User: The target is Metacaspase-9-like from Gossypium hirsutum: MATECKKRAVLVGCNYPNTINELSGCVNDVKAMREMIVSRFGFDSENVELLTDEPESTYKPTRANIMAELKKMVVAAKEGDVLLFHFSGHGIVHRIDPHQPPNEGEAIVPCDLNPIFDVDLGQLIQQLPSGSSFTMISDSCHSGGLIDKSKEQIGPHSTLKGYSTTC

The starting binder is a nanobody: EVQLVESGGGLVQPGGSLRLSCTTSTSDLVFFRFGWYRQAPGKQRELVASINVRGNTKYADSMKGRFTISRDNARNTVFLEMNNLTTEDTAVYYCNARRTIRNSDPPDYWGQGTQVTVSS

Predicted complex (target, then binder):
């Protein structure tokens, strides 16, 4: 147990169907990511959670549900584990405390339009054991637009790098 | 396209209070930062207060402690509470909105303004 690494992932795709914020391709991007990490990167499918806002989905990627899955993944983490969070959907930038630098931060926007801020994720990640790695990939797919490139790697042993795609 | 409609202006005596409202035509306020600006006759438009997507606020020095900006995303409304008004606060007040979407340079949206007149 102490020497065996586990690979865990939370993959979230939000297209915001039937809204003014609708995107295309974000759900497909995370499904493609799931196929890749399970087939080629040694993730056990039982340790990969996929949340999409497809109409038929019974477990939607709301802020609450995403945070619950991330907390579950972080709590289960052991030294040497590799954790991946992939969000495909809308992102926003915001000014942090105007009296404290840095003055700018980022957030992702779940399907219920309740943002998850980078500081919220940072507080959660502080619970990780030493020697585990946490990689976040955040992108957006928009018909006729360029995909937003952003990535964040936390922990001393990151093995999966961020990437960008064009939708 | 986003439309902004200000309301709540009017005539008030020195020392009085007013609450301005800005109603938006869209329901996705989570993507927007908002500001209140004002313009007195013959002067340049100046920032009064701003509020970002997280709720952090900024005020011009002369308004500090007297004015409060707030937002209610569920009701598509931004507010400016103005207390201890003086004749120097007489101006047209404008609501401003701008999207904060990553990797974009979105336009500013402006309301038509609401007149605030402080006079004894």
């Amino acid at each position: 147990m102490a020497t065996e690494c586990k690979k865990r992932a939370v993959l979230v795709g939000c297209n915001y169907p039937n809204t003014i914020n609708e995107l295309s391709g974000c759900v497909n991007d995370v499904k493609a990511m799931r196929e890749m990490i399970v087939s080629r990167f040694g993730f056990d499918s039982e340790n990969v959670e996929l949340l999409t806002d497809e109409p038929e989905s019974t477990y939607k990627p709301t802020r609450a549900n995403i945070m619950a899955e991330l907390k579950k993944m972080v709590v289960a983490a052991k030294e040497g584990d590799v954790l991946l969070f992939h969000f495909s959907g809308h992102g926003i930038v915001h000014r942090i405390d105007p009296h404290q630098p840095p003055n700018e931060g980022e957030a992702i926007v779940p399907c219920d339009l309740n943002p998850i801020f980078d500081v919220d994720l940072g507080q959660l990640i502080q619970q990780l054991p030493s020697g585990s790695s946490f990689t976040m990939i955040s992108d957006s797919c928009h018909s006729g637009g360029l995909i937003d490139k952003s990535k964040e790697q936390i922990g001393p042993h990151s093995t999966l790098k961020g990437y960008s795609t064009t939708c | 396209e986003v439309q902004l409609v200000e309301s709540g202006g009017g005539l008030v005596q020195p020392g009085g209070s007013l609450r301005l409202s800005c109603t938006t035509s869209t329901s996705d306020l989570v993507f927007f930062r908002f500001g209140w600006y004002r313009q007195a006759p013959g002067k340049q438009r100046e920032l009064v207060a701003s509020i970002n997507v997280r709720g952090n606020t900024k005020y011009a020095d002369s308004m500090k402690g007297r004015f409060t900006i707030s937002r209610d995303n569920a009701r598509n409304t931004v507010f400016l509470e103005m207390n201890n008004l003086t004749t120097e606060d007489t101006a047209v007040y404008y609501c401003n909105a701008r999207r904060t979407i990553r990797n974009s340079d979105p336009p500013d949206y402006w309301g038509q303004g609401t007149q605030v007149t402080v006079s004894s």

Where do they meet?

Reply: All structures and binding effects here are predictions from computer-modelled interfaces, not measurements. Numbering runs sequentially along each chain, without an antibody scheme.

The site centers on the target strand G91–V93 and nearby loops. In CDR1, binder D28, V30 and F31 touch target I20, P115 and a patch around I92, respectively. CDR2 lies along target H94, R95 and F117. In CDR3, binder T100 hydrogen-bonds to target V93, and binder R102 forms a salt bridge with target E106. Each step is compared with the parent, the best design so far.

User: What do T100Y, I101T and R102K do in CDR3?

Reply: Predicted binding is weaker, so the parent stays. The variant has no reliable placement on the target. Tyrosine may be too bulky beside target V93, but the three effects cannot be separated.

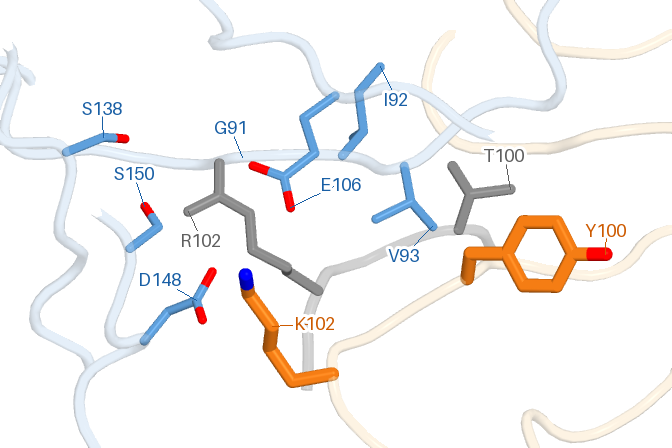
R102K and T100Y overlaid on the parent's pose near target V93 and E106, with old side chains gray, new ones orange and target residues blue. Here and below, any dashes link polar atoms that lie close in one sampled model; only those that persist from model to model count as bonds in the text.

User: And D28R, F31L and V53A?

Reply: They come out behind in the prediction and are dropped. The pose is again uncertain. Binder F31 covers target N21, H90, I92 and V109, and binder V53 meets target I92 and H94. Shrinking both may cost packing, though the charge reversal at binder 28 could also matter.

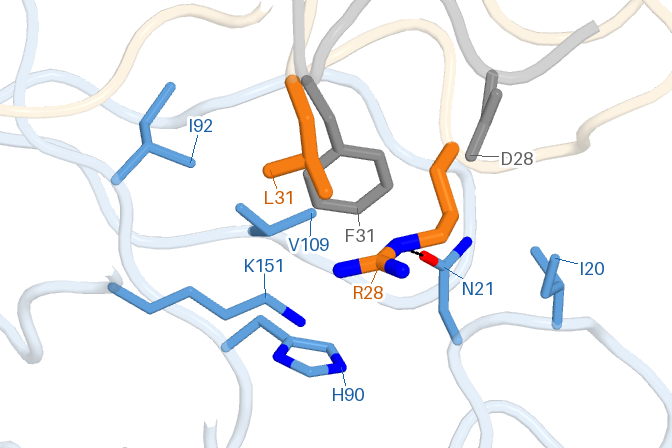
F31L and D28R near target I20, N21, H90 and I92.

User: What about D28E alone?

Reply: Predicted binding is essentially unchanged, and aspartate stays. The longer glutamate trades contact with target I20 for a hydrogen bond to target N21 and packing against N21 and L113, apparently an even exchange.

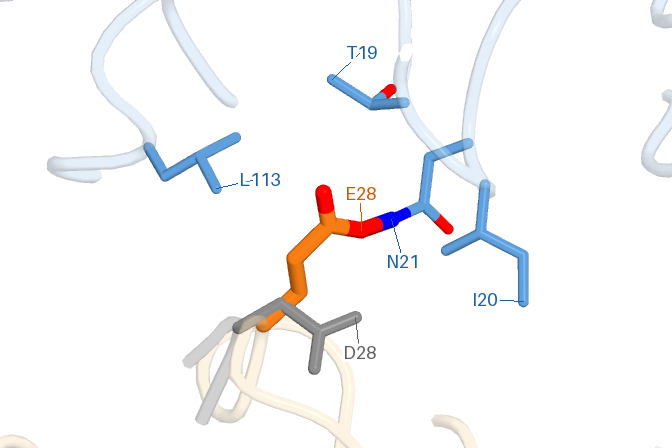
D28E beside target I20, N21 and L113.

User: And R102K alone?

Reply: Predicted affinity is higher, and this becomes the parent. Lysine keeps the salt bridge to target E106 and the contact with V93, while its packing moves from target G91 to E106. Its slimmer tip may fit this acidic spot better.

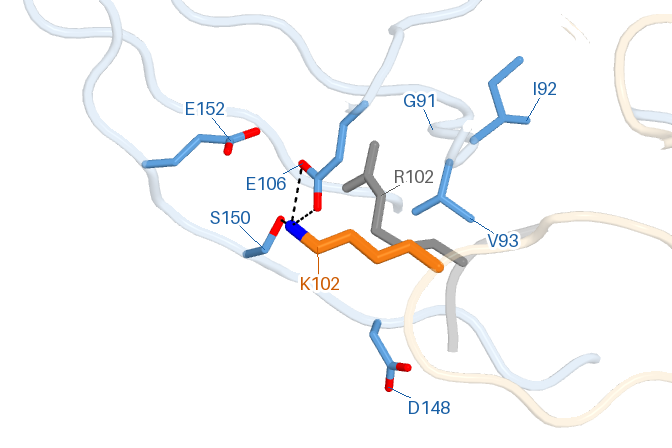
R102K near target G91, V93 and E106.

User: How do N52Y and K102Y fare?

Reply: Predicted binding is much weaker, so both are discarded. No dependable pose emerges. Tyrosine at binder 102 cannot form the salt bridge with target E106, and a ring at binder 52 might crowd target H94 and R95.

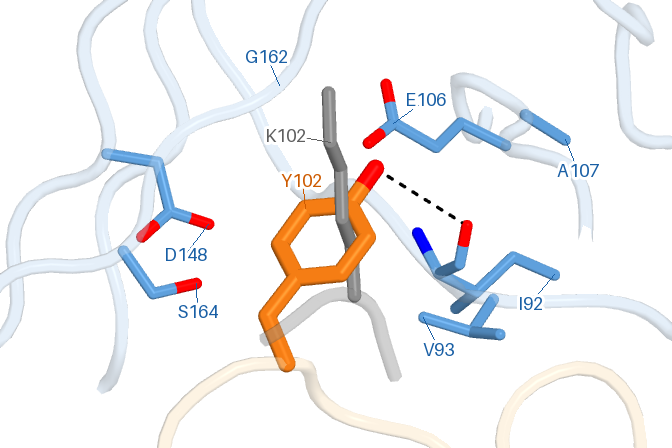
K102Y near target V93, E106 and D148.

User: What about V53I with K58F in CDR2?

Reply: The predicted effect is negative, and the parent stands. Binder V53 rests against target I92 and H94, while binder K58 has no lasting partner. Both replacements add hydrophobic bulk, but the variant's placement is too uncertain to show the cause.

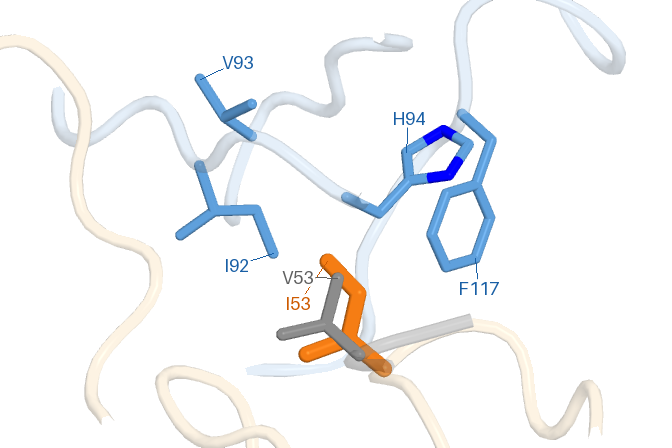
V53I near target I92, H94 and F117.

User: And R98I with T100L?

Reply: The prediction is about level, so neither is kept. Binder I98 gains contact with target P98. Binder L100 retains the backbone-to-backbone hydrogen bond with target V93 but loses threonine's other hydrogen bond and packing there. Gains and losses may cancel.

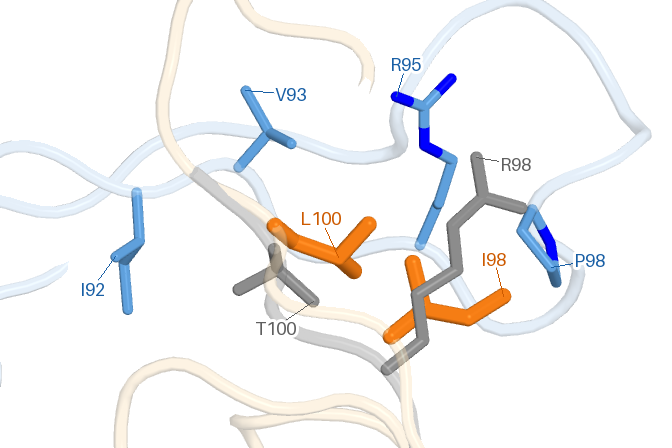
T100L and R98I near target V93 and P98.

User: What happens with T100I and N103G?

Reply: The pair comes out ahead in the prediction and is carried forward. Binder I100 keeps the backbone bond to target V93 and packs against target I92, a good hydrophobic match. Binder 103 has no persistent contact before or after. The pose shifts, adding contacts from binder D28, V53 and K102 to target N21, F117 and G91, respectively. Either replacement could be responsible.

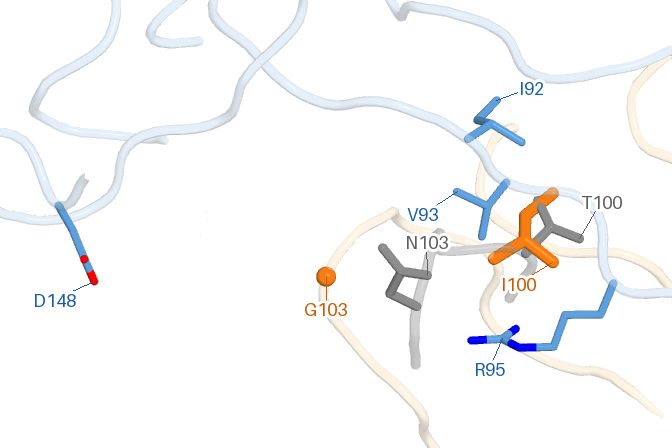
T100I and N103G near target I92, V93 and D148.

User: What does T57M do in CDR2?

Reply: It makes no real difference to predicted binding and is left out. Binder T57 only grazes target P101, and methionine finds no regular partner in a shifted pose.

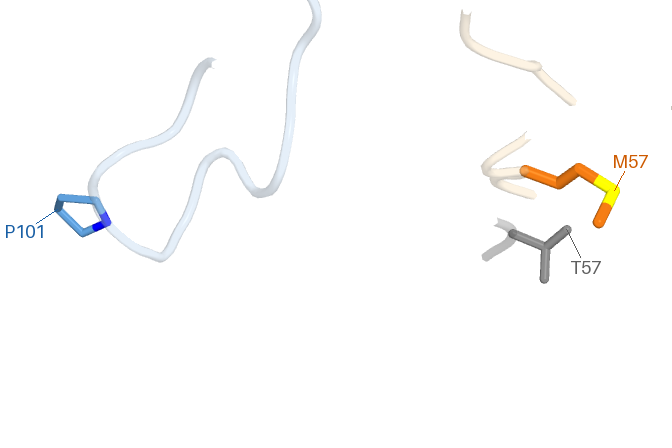
T57M near target P101.

User: What about D28E on this parent?

Reply: Predicted binding is improved, and E28 is adopted. Both acids hydrogen-bond to target N21, but glutamate also reaches target L113 as the pose adjusts. This replacement was neutral earlier, so its value seems to depend on the rest of the binder.

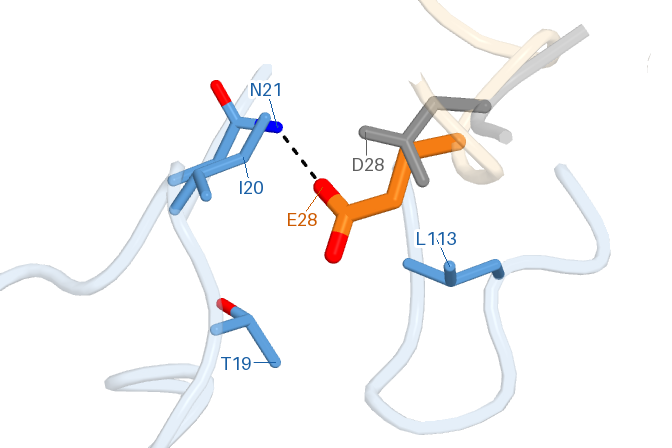
D28E beside target N21 and L113.

User: And N52Y with I101Y?

Reply: Predicted affinity is far lower, and both are rejected. Binder Y101 hydrogen-bonds to target N21 and packs against H90, where isoleucine only brushed the surface. Binder Y52 leans on target R95 but loses asparagine's hydrogen bond to that backbone. N52Y appears in two large predicted losses, making it suspect, though it is never tested alone.

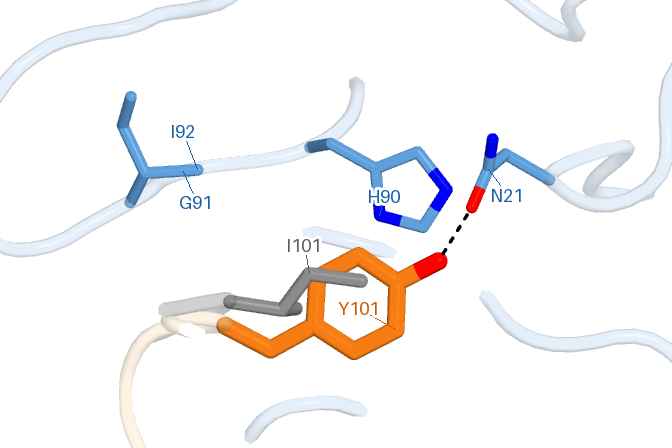
I101Y near target N21, H90 and I92.

User: How does E28N compare?

Reply: Predicted binding is reduced, so glutamate remains. Asparagine preserves the hydrogen bond to target N21 but misses L113. Like aspartate, it is one carbon shorter, suggesting that reach matters, although the lost charge may contribute.

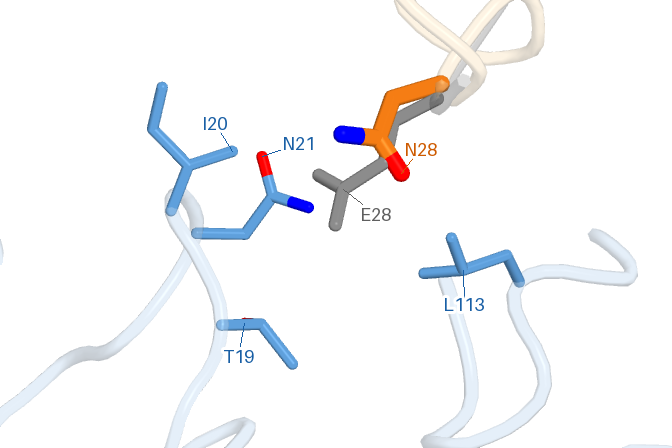
E28N beside target N21 and L113.

User: What about D105P in CDR3?

Reply: The predicted effect is neutral, and the parent is retained. Neither residue settles against the target. Binder E28 gains a hydrogen bond to the backbone of target I20, without evident benefit.

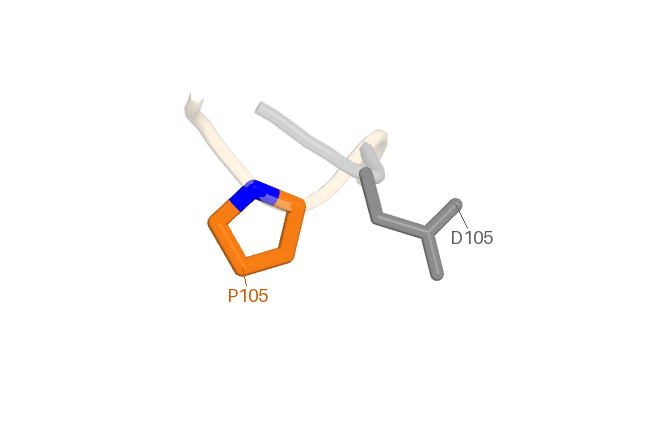
D105P, with no target residue close enough to draw.

User: And G103S?

Reply: It falls behind in the prediction, so glycine stays. Contacts do not explain this, since neither residue holds onto the target. Glycine may permit a favorable CDR3 bend, which could also have helped when it replaced asparagine.

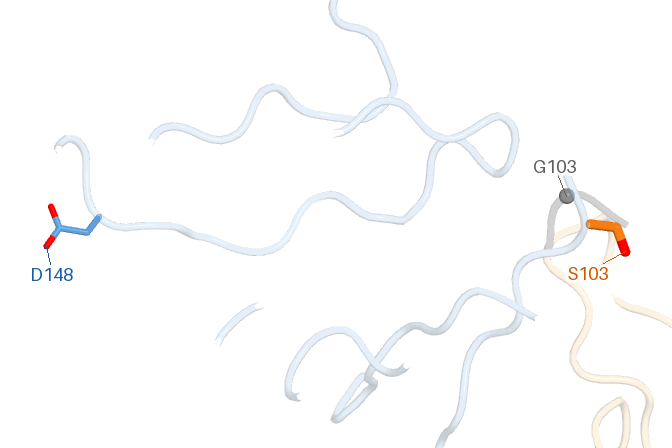
G103S near target D148.

User: What do R54K and I100A do?

Reply: The predicted effect is strongly negative, and neither survives. Binder K54 still touches target H94 and F117, as arginine does. Binder A100 keeps the backbone bond but loses target I92, and binder V53 loses target F117. Thinner hydrophobic packing is a plausible cause, though R54K may share the blame.

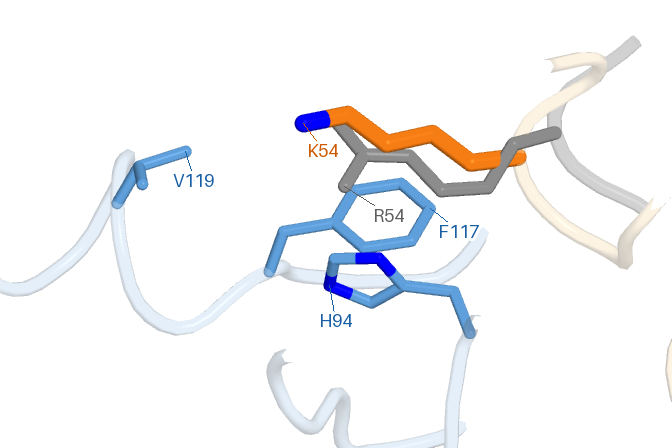
R54K near target H94, F117 and V119.

User: What about N56E, S104L and P107I?

Reply: Predicted binding is stronger, and all three enter the parent. None of the old residues has a stable contact, and of the new ones only binder L104 does, against target H142. Binder V30 also gains target V109, and binder K102 gains target I92 and D148. Leucine's added nonpolar surface may help, but its share is unknown.

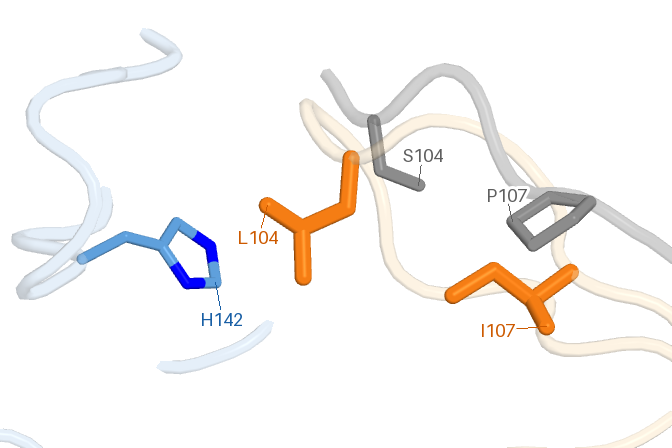
S104L and P107I, with target H142.

User: And K58I with R99T?

Reply: Predicted affinity is higher, and both are kept. Binder I58 packs against target I96 and D97, where lysine had no firm contact, while binder 99 remains unengaged. Binder N52 gains target I96 and a hydrogen bond to the H94 backbone, although binder V53 loses target I92. Covering the hydrophobic I96 may explain the gain, but R99T could contribute.

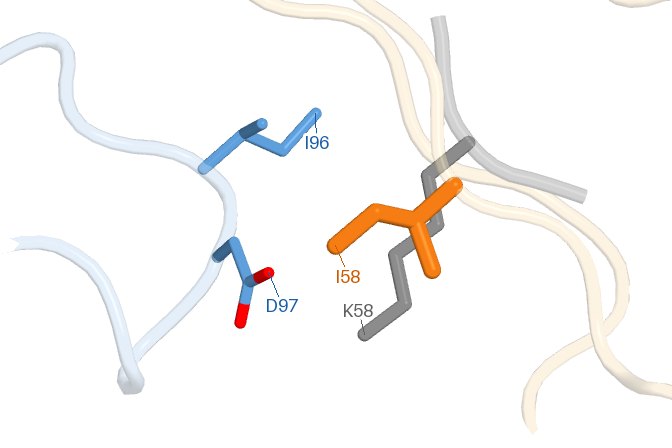
K58I beside target I96 and D97.

User: Which design is best overall?

Reply: The one from that step, far ahead of the start in predicted binding and with a confidently modelled interface. It carries D28E, N56E, K58I, R99T, T100I, R102K, N103G, S104L and P107I: EVQLVESGGGLVQPGGSLRLSCTTSTSELVFFRFGWYRQAPGKQRELVASINVRGETIYADSMKGRFTISRDNARNTVFLEMNNLTTEDTAVYYCNARTIIKGLDPIDYWGQGTQVTVSS

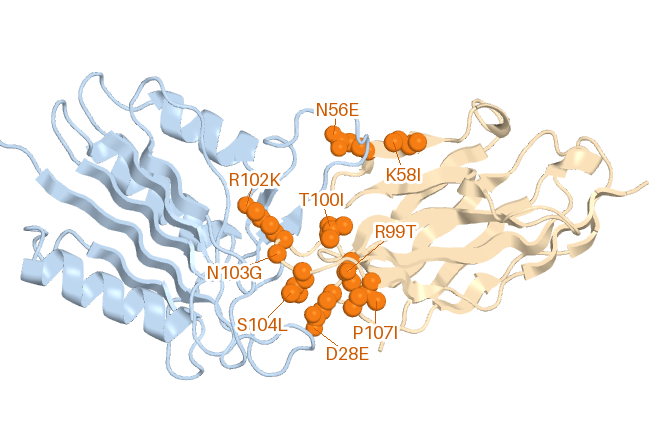
The final complex, with the target pale blue, the binder pale orange and side chains differing from the start as orange spheres.

User: What does this target want from a binder?

Reply: The predictions favor backbone pairing with target G91 and V93, backed by hydrophobic packing. Isoleucine suits binder 100, against target I92–H94, and lysine suits binder 102, between target E106 and D148. Glutamate at binder 28 spans target I20, N21 and L113, and glycine is preferred over serine at binder 103.

Binder V30 and F31 cover the patch around target V109, binder V53 and R54 cover target H94 and F117, and binder N52 bonds to the H94 backbone. Nonpolar side chains at binder 58 and 104, meeting target I96 and I147 in the final model, also look favorable.

The predictions argue against shortening binder 28. Less certainly, because those replacements came in groups, they disfavor tyrosine at binder 52 and 100–102, phenylalanine at 58, and smaller side chains at 31, 53 and 100.